# Single replacements in a minibinder against a bacterial choloylglycine hydrolase-family protein

The target is a bacterial protein annotated as containing a choloylglycine hydrolase/NAAA C-terminal domain. The site comprises a largely hydrophobic helix near its N-terminus and a second region, further along the chain, that mixes nonpolar and acidic side chains. The binder is a 90-residue miniprotein.

Target sequence: MKHRIMLIGAAIAALLSSASDADACSRVLYVGDTTVSNPDSVLRIVGRSLDWKTPIPTNIYVYPAGMSKIGNPAPNSVKWTSKYGAVYAVGYDGGITEGMNEKGLVVNSLFCRGAVYNNESNRDMPSMSLALFPGWLLDMNATTDEVIEVLRNRNFSIGGATFDGGTVSALHWGITDATGKSAIVEFDKGEINIYEGQDIPVLTNLPSFPVINAINDYWVEIGGVHMLPGTVTSPDRFVRGSFFNKNVVHTNDFREGFAIIRSIMANVSVPFHYTVETSPEVSSTQWRSYSDIRDRLYGFEVVDNLGVFYVDLKKVDLRPGAPVLRLDVSKTYDVVGDATHLLKKHAPFKPMY

Starting binder sequence: MIRRFSYEAFDVIVNDKTDENGHEIQSLGFRDKETGEPIILIIDITKQSNYVAFGGQVAEITNQQFDNILEMFSKLGVDIDELNYVRLDQ

The predicted pose of the binder on its target:
């Protein structure tokens, strides 16, 4: 029996030899004490890691409301004027990876192999670059329900954008608003699958959200305090993130709650410069962010810097006509705490169409 | 719905769900009865591919590969018919 079980494991490992993308990201929504009488006092912090093979130059932009934008320089493109000011994390100064708007809507783009954005029923709709898609959602919507309505009434096609100048990035999205209403958004065969719920706690990468939940349900039945999956893979990080996010103190105190989500994000990160001899190009965590929805704080840490800093949206003029601001993250090695004063007037970033 | 089955060498967990987009998901999780350690999870979902999860990895597998995994466990004493498993529309 023992040798036959080992032979099954070897056969299955051979099936998996062509699997696994090195691209990784984790998203964890920490929720404080929801039993309080004032729901506006509930702490909600979205922790997010971005994992990549190399450093990703990422700067923080803050845009006011009232900005006129186009989704793509194509002849038929989505056009809009932003309703809300927002903070964005912008990779390569050209693509929005995530952000939070002044209404407390958070949108995060995470890698997910297998995304197919368009089909014959929608490919000729107005173009929206992948680089701007999460920003468009933040610009125009105050709530997760408004985002869901936009997606269900789809009138856009996704234009190609590459994160590294190569092939079109395969992504899925985690969305949470100020009430904790959440959605996971996945494009499959040109259709949009939306998984909505209150305070959806975790998203990672592959596989699709219903499949990774089936994996997590299995671990709930067999694991827990005595056994958790320990690898850096997407399913294992999803399972550990889900377990720890449930089994921590749920407090509305900012200092304690931030320490908790920061420690969870460390557990579901990939150690800096992690490498395996058989796969030396494995991604490792490059930066983490912390979107404090209640307090409108956007926290950020580069993993080889000395500390975590944040931008306080309450201290920024987001009214129409206010300037675009940029924080140069390359100059934050020893910056800790409130870094709102490091935002400087800057031109809008040039999207990678 | 979670259903549990126990055999000489394995415990099997079958989980059947429908998500809010109407996808049916069936999963069969096999673990070593003596140690309690996970061996494999196989997943079938409507309108998507089949999957195998093993050792922290997940991969798409064909219908034939899915059935071959079930046949391996059948030869090791799992009563596949008792699991009441039905292949889902891909």

In the starting model, the target's N-terminal helix presents I5, I8, I12, L15 and L16 to the binder. The second region contributes the helix running from P210 to I222, along with nearby residues such as Y195, P207, T233 and P235.

All structures here are computed, and the effect of each replacement is inferred from a prediction of the interface rather than measured. Each candidate makes one replacement in the running best, which is initially the starting design, and is compared with it.

## 1. N84->E

Replacing N84 with glutamate leaves predicted affinity about the same. This binder residue lies in a loop and makes no consistent contact with the target as either asparagine or glutamate, so the new charge has no evident partner. Elsewhere, binder N15 gains a hydrogen bond to target D217, and binder F54 loses contact with target G9. The starting design remains the running best.

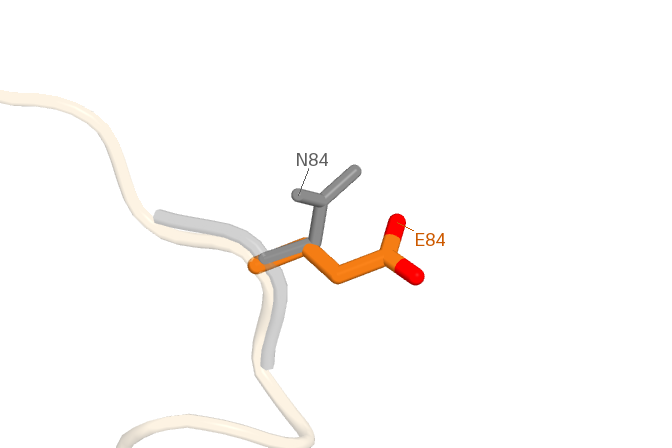
N84->E, with the old side chain in gray and the new one in orange; target residues, blue in these close-ups, are too distant to appear here. These views use one predicted model apiece and draw its polar contacts as dashes; the text follows the consensus of the predictions, so the two can differ.

## 2. G56->H

With G56->H, predicted affinity falls sharply. G56 sits in the loop between the binder's fifth and sixth strands, where its backbone forms a hydrogen bond with target T233. The histidine candidate cannot be placed on the target with confidence, so its contacts cannot be interpreted. Glycine needs little room and can adopt backbone angles that are unfavorable for other residues, and either property may matter in this loop. The glycine is retained.

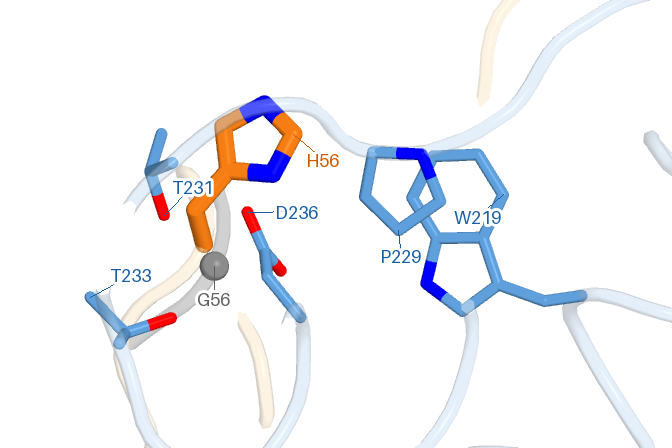
G56->H beside target W219, P229, T231, T233 and D236.

## 3. K17->R

Predicted affinity holds steady when K17 becomes arginine. From the binder's second strand, the lysine forms a salt bridge with target D217, and the arginine does the same. Either long, basic side chain appears able to reach this carboxylate. Binder I25, F54 and V58 lose their contacts with target P210, G9 and L206, respectively, at no evident net cost. The running best keeps K17.

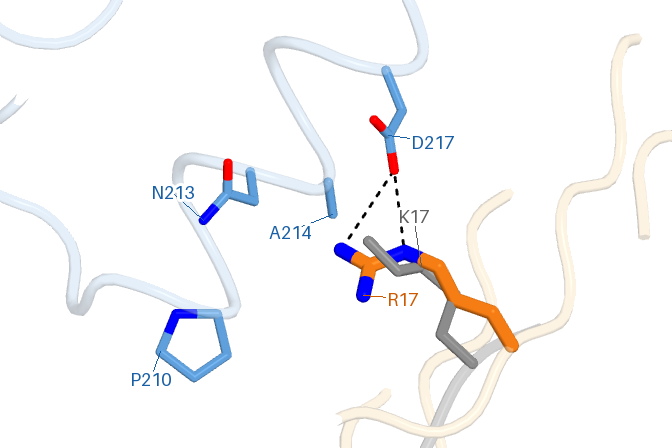
K17->R with target P210, N213, A214 and D217.

## 4. K17->L

Leucine at the same position lowers predicted affinity. Shorter than lysine and uncharged, it cannot form the salt bridge and only grazes target D217. Binder N15 picks up a hydrogen bond to that aspartate, apparently without making up the difference. Together with the tolerance of arginine, this suggests that position 17 contributes through a positive charge within reach of D217. The replacement is dropped.

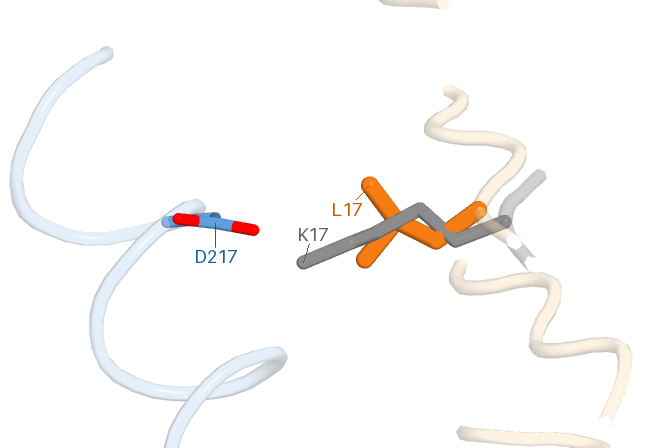
K17->L and target D217.

## 5. R31->Y

The R31->Y candidate shows a fall in predicted affinity. R31, in the binder's third strand, rests against target I222, and the tyrosine keeps that contact. Elsewhere, the hydrogen bond from binder N15 to target D217 appears, while binder V58 separates from target L206 and binder M72 from target I8.

These changes offer no clear explanation. The flexible, positive arginine may suit the surroundings of the acidic target E221 better than a rigid ring does, although no salt bridge from R31 is seen. The arginine stays.

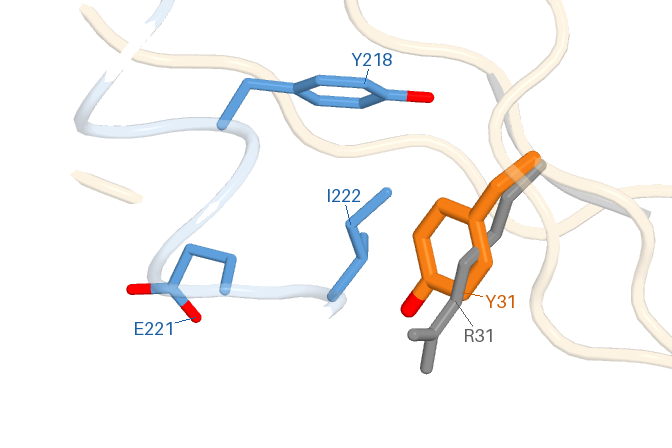
R31->Y near target Y218, E221 and I222.

## 6. Q65->E

Predicted affinity rises with Q65->E. Position 65 lies in the binder's first helix, and both glutamine and glutamate lie against target L15. The side chains are almost identical in shape, so the main difference is the added negative charge. No new salt bridge appears, and binder V58 loses its contact with target L206, which leaves the gain unexplained by the contacts. Longer-range electrostatics or an effect on the binder's own helix could be responsible. This candidate becomes the running best, and E65 is carried forward.

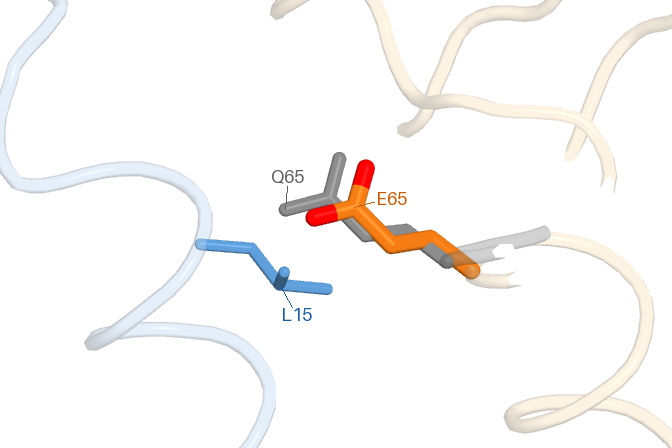
Q65->E next to target L15.

## 7. V58->W

Tryptophan in place of V58 brings a large fall in predicted affinity. In the running best, this valine in the binder's sixth strand fits against target P207 and P235. The tryptophan touches both prolines and also reaches target L206, but binder I43 loses contact with target I215, and binder Q48 loses its hydrogen bond to target S208. The bulky ring probably exceeds the available space and displaces neighboring parts of the interface, outweighing its own added contact. V58 is kept.

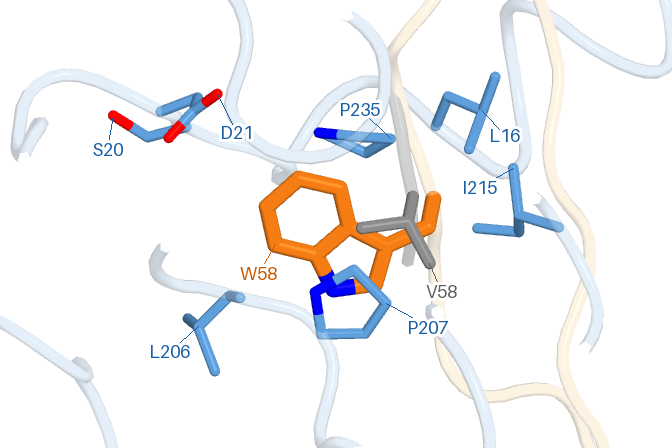
V58->W among target L16, L206, P207, I215 and P235.

## 8. E20->K

The charge reversal E20->K has little effect on predicted affinity. E20, in a binder loop, lies against target E196 and forms a hydrogen bond with its backbone, which brings like charges close together. Lysine removes that repulsion, but it also gives up the hydrogen bond and makes only marginal contact with E196, forming no salt bridge. The effects may cancel, or this part of the interface may contribute little. The running best is unchanged.

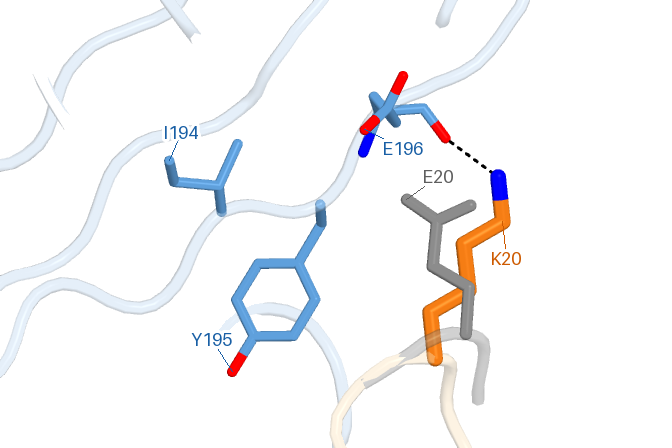
E20->K alongside target I194, Y195 and E196.

## 9. I40->L

Exchanging I40 for leucine leaves predicted affinity essentially level. Both isomers, placed in the binder's fourth strand, pack against I12 in the target's N-terminal helix. Binder V58 also gains contact with target I215, without a discernible benefit. This nonpolar contact seems insensitive to where the side chain branches. The isoleucine is retained.

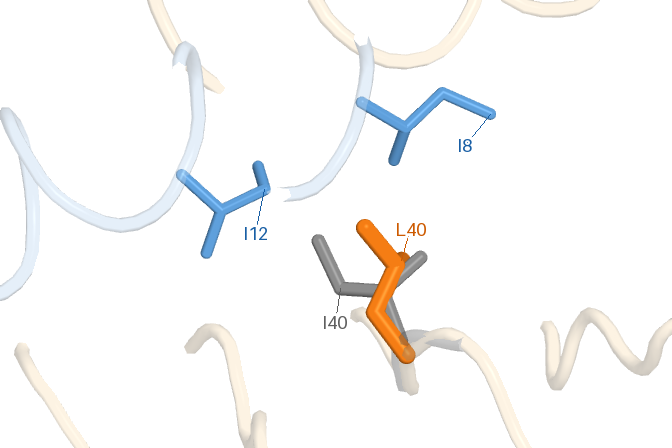
I40->L facing target I8 and I12.

## 10. E65->K

When E65 becomes lysine, predicted affinity falls steeply. The glutamate lies against target L15, whereas the lysine candidate yields no reliable binding arrangement from which to read contacts. At this helix position the predictions thus place the negative side chain first, the neutral one second and the positive one last. That order suggests a charge preference, although the contact with an uncharged leucine does not reveal its source. E65 stays in the running best.

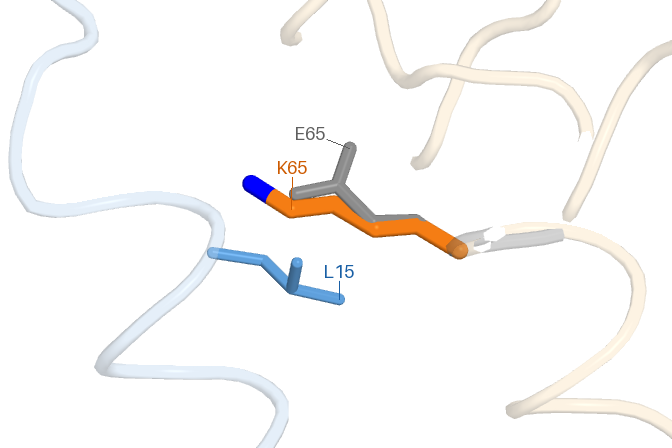
E65->K next to target L15.

## 11. F54->I

F54->I produces no appreciable change in predicted affinity. From the binder's fifth strand, the phenylalanine covers G9, I12 and L16 on the target's N-terminal helix. The smaller isoleucine keeps I12 and L16 but no longer reaches G9, and binder V58 regains contact with target L206. Hydrophobic coverage of the larger target side chains appears sufficient, with no need for an aromatic ring. The replacement is not adopted.

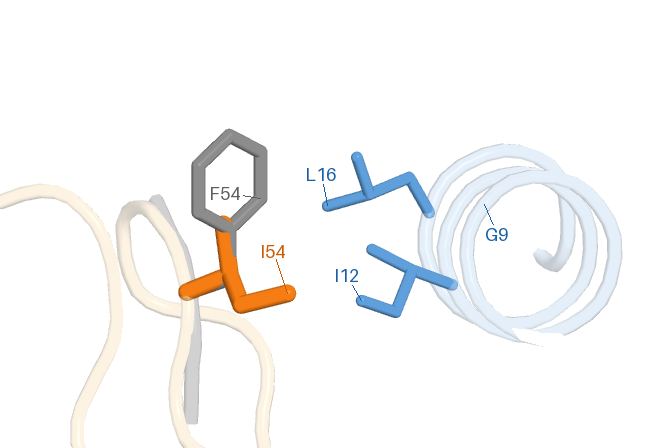
F54->I against target G9, I12 and L16.

## 12. G56->T

Predicted affinity falls by a wide margin with G56->T. The threonine packs against target T231 and T233, but the backbone hydrogen bond that glycine makes to T233 is gone. Binder V58 gains contact with target I215, which evidently does not compensate. Histidine and the smaller threonine both carry large penalties in this loop, suggesting that its close approach to T233 depends on the minimal size or backbone freedom of glycine. G56 remains.

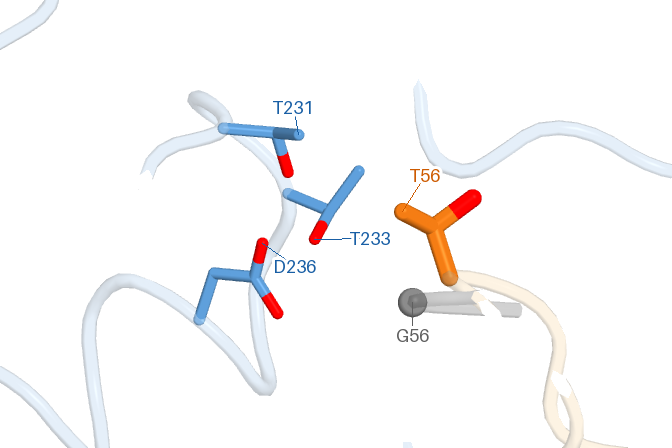
G56->T beside target T231, T233 and D236.

## 13. D32->I

For D32->I, the result is a large rise in predicted affinity. The aspartate, in the binder's third strand, scarcely reaches target I5, while the isoleucine packs against it. A branched hydrocarbon is a better partner for this nonpolar residue than a carboxylate, which is costly to remove from water. Isoleucine also generally favors strand conformations.

Other parts of the interface shift as well. Binder H23 gains contact with target P210, and binder I25 with target V211 and A214. The hydrogen bond from binder N21 to the backbone of target I194 disappears, as do the one from the backbone of binder F30 to target Y218 and the contact between binder P38 and target I222. The gain may therefore reflect both the local packing and this wider adjustment. The candidate, carrying I32 and E65, becomes the running best.

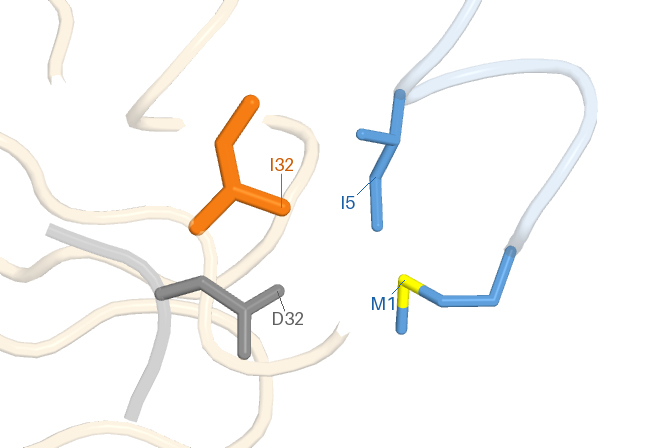
D32->I with target M1 and I5.

## 14. Q57->R

Arginine at position 57 raises predicted affinity. Q57, in the binder's sixth strand, lies against target L16. The arginine preserves that contact and adds a salt bridge to D21, in the loop following the target's N-terminal helix. Its long side chain suits a boundary between nonpolar and acidic surfaces, since the hydrocarbon portion can rest on the leucine while the charged tip reaches the aspartate. The salt bridge is the likely source of the gain, and R57 joins I32 and E65 in the running best.

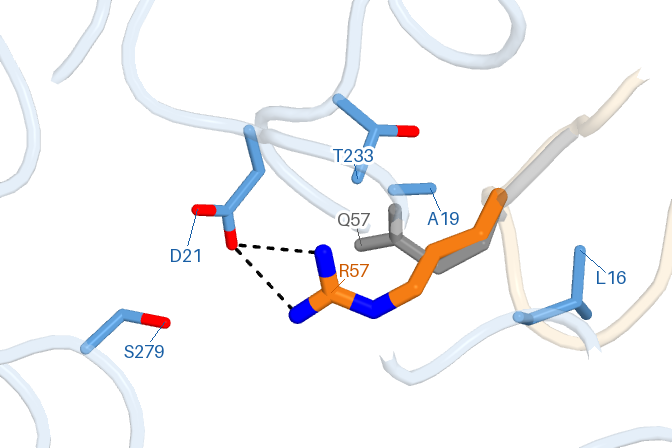
Q57->R near target L16, A19, D21, T233 and S279.

## 15. K75->D

With K75->D, predicted affinity stays about where it was. K75 lies in the binder's first helix and forms a hydrogen bond to target R4 through its backbone. The aspartate makes no persistent contact with the target, even though its charge is complementary to the arginine. The lost hydrogen bond seems to matter little, and an opposite charge nearby evidently does not guarantee a salt bridge. K75 is retained.

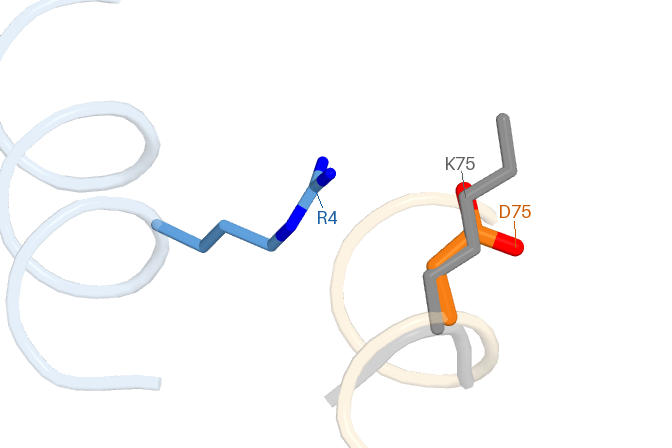
K75->D and target R4.

## The resulting design and the target's preferences

The best design overall is candidate 14, which combines Q65->E, D32->I and Q57->R. Its predicted affinity is far higher than that of the starting design, and its interface is modelled with confidence.

Final binder sequence: MIRRFSYEAFDVIVNDKTDENGHEIQSLGFRIKETGEPIILIIDITKQSNYVAFGGRVAEITNQEFDNILEMFSKLGVDIDELNYVRLDQ

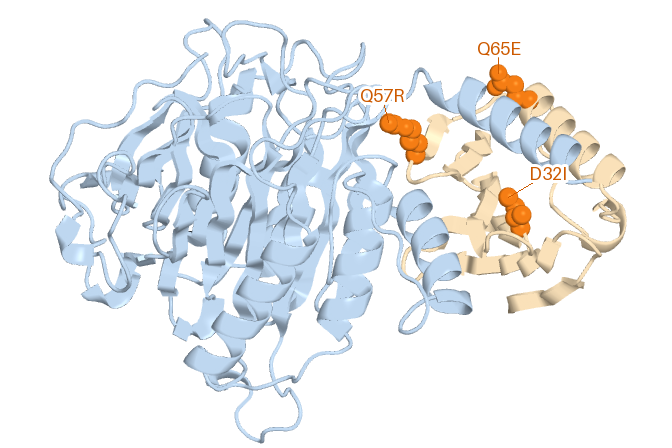
The whole final complex, with the target in pale blue, the binder in pale orange and the side chains that differ from the start as orange spheres.

The predictions favor hydrophobic coverage of the target's N-terminal helix. In the final model, binder I32 meets target I5, binder M72 and F73 cover target I8, and binder I39, V52, F54 and I69 gather around target I12. Position 32 does much better with isoleucine than with aspartate, while position 54 accepts isoleucine as readily as phenylalanine. Along the target's P210 to I222 helix, binder I13, I25, P38, I40, I42 and A53 provide further nonpolar packing, though the replacements do not establish their individual contributions to it.

Charges are favored at specific positions. Lysine or arginine at binder position 17 pairs with target D217, and arginine at position 57 pairs with target D21. Glutamate is preferred at position 65, for reasons the contacts leave open. The final model also shows salt bridges from binder R4 to target E221 and from binder E34 to target K2, both untested. The charge changes tried at binder positions 20, 75 and 84 form no salt bridge and make little difference.

Small residues are favored near target T233 and P235, with glycine at binder position 56 and valine at position 58. The predictions argue against adding a side chain at 56, a bulky ring at 58, a positive charge at 65, leucine at 17 or tyrosine at 31.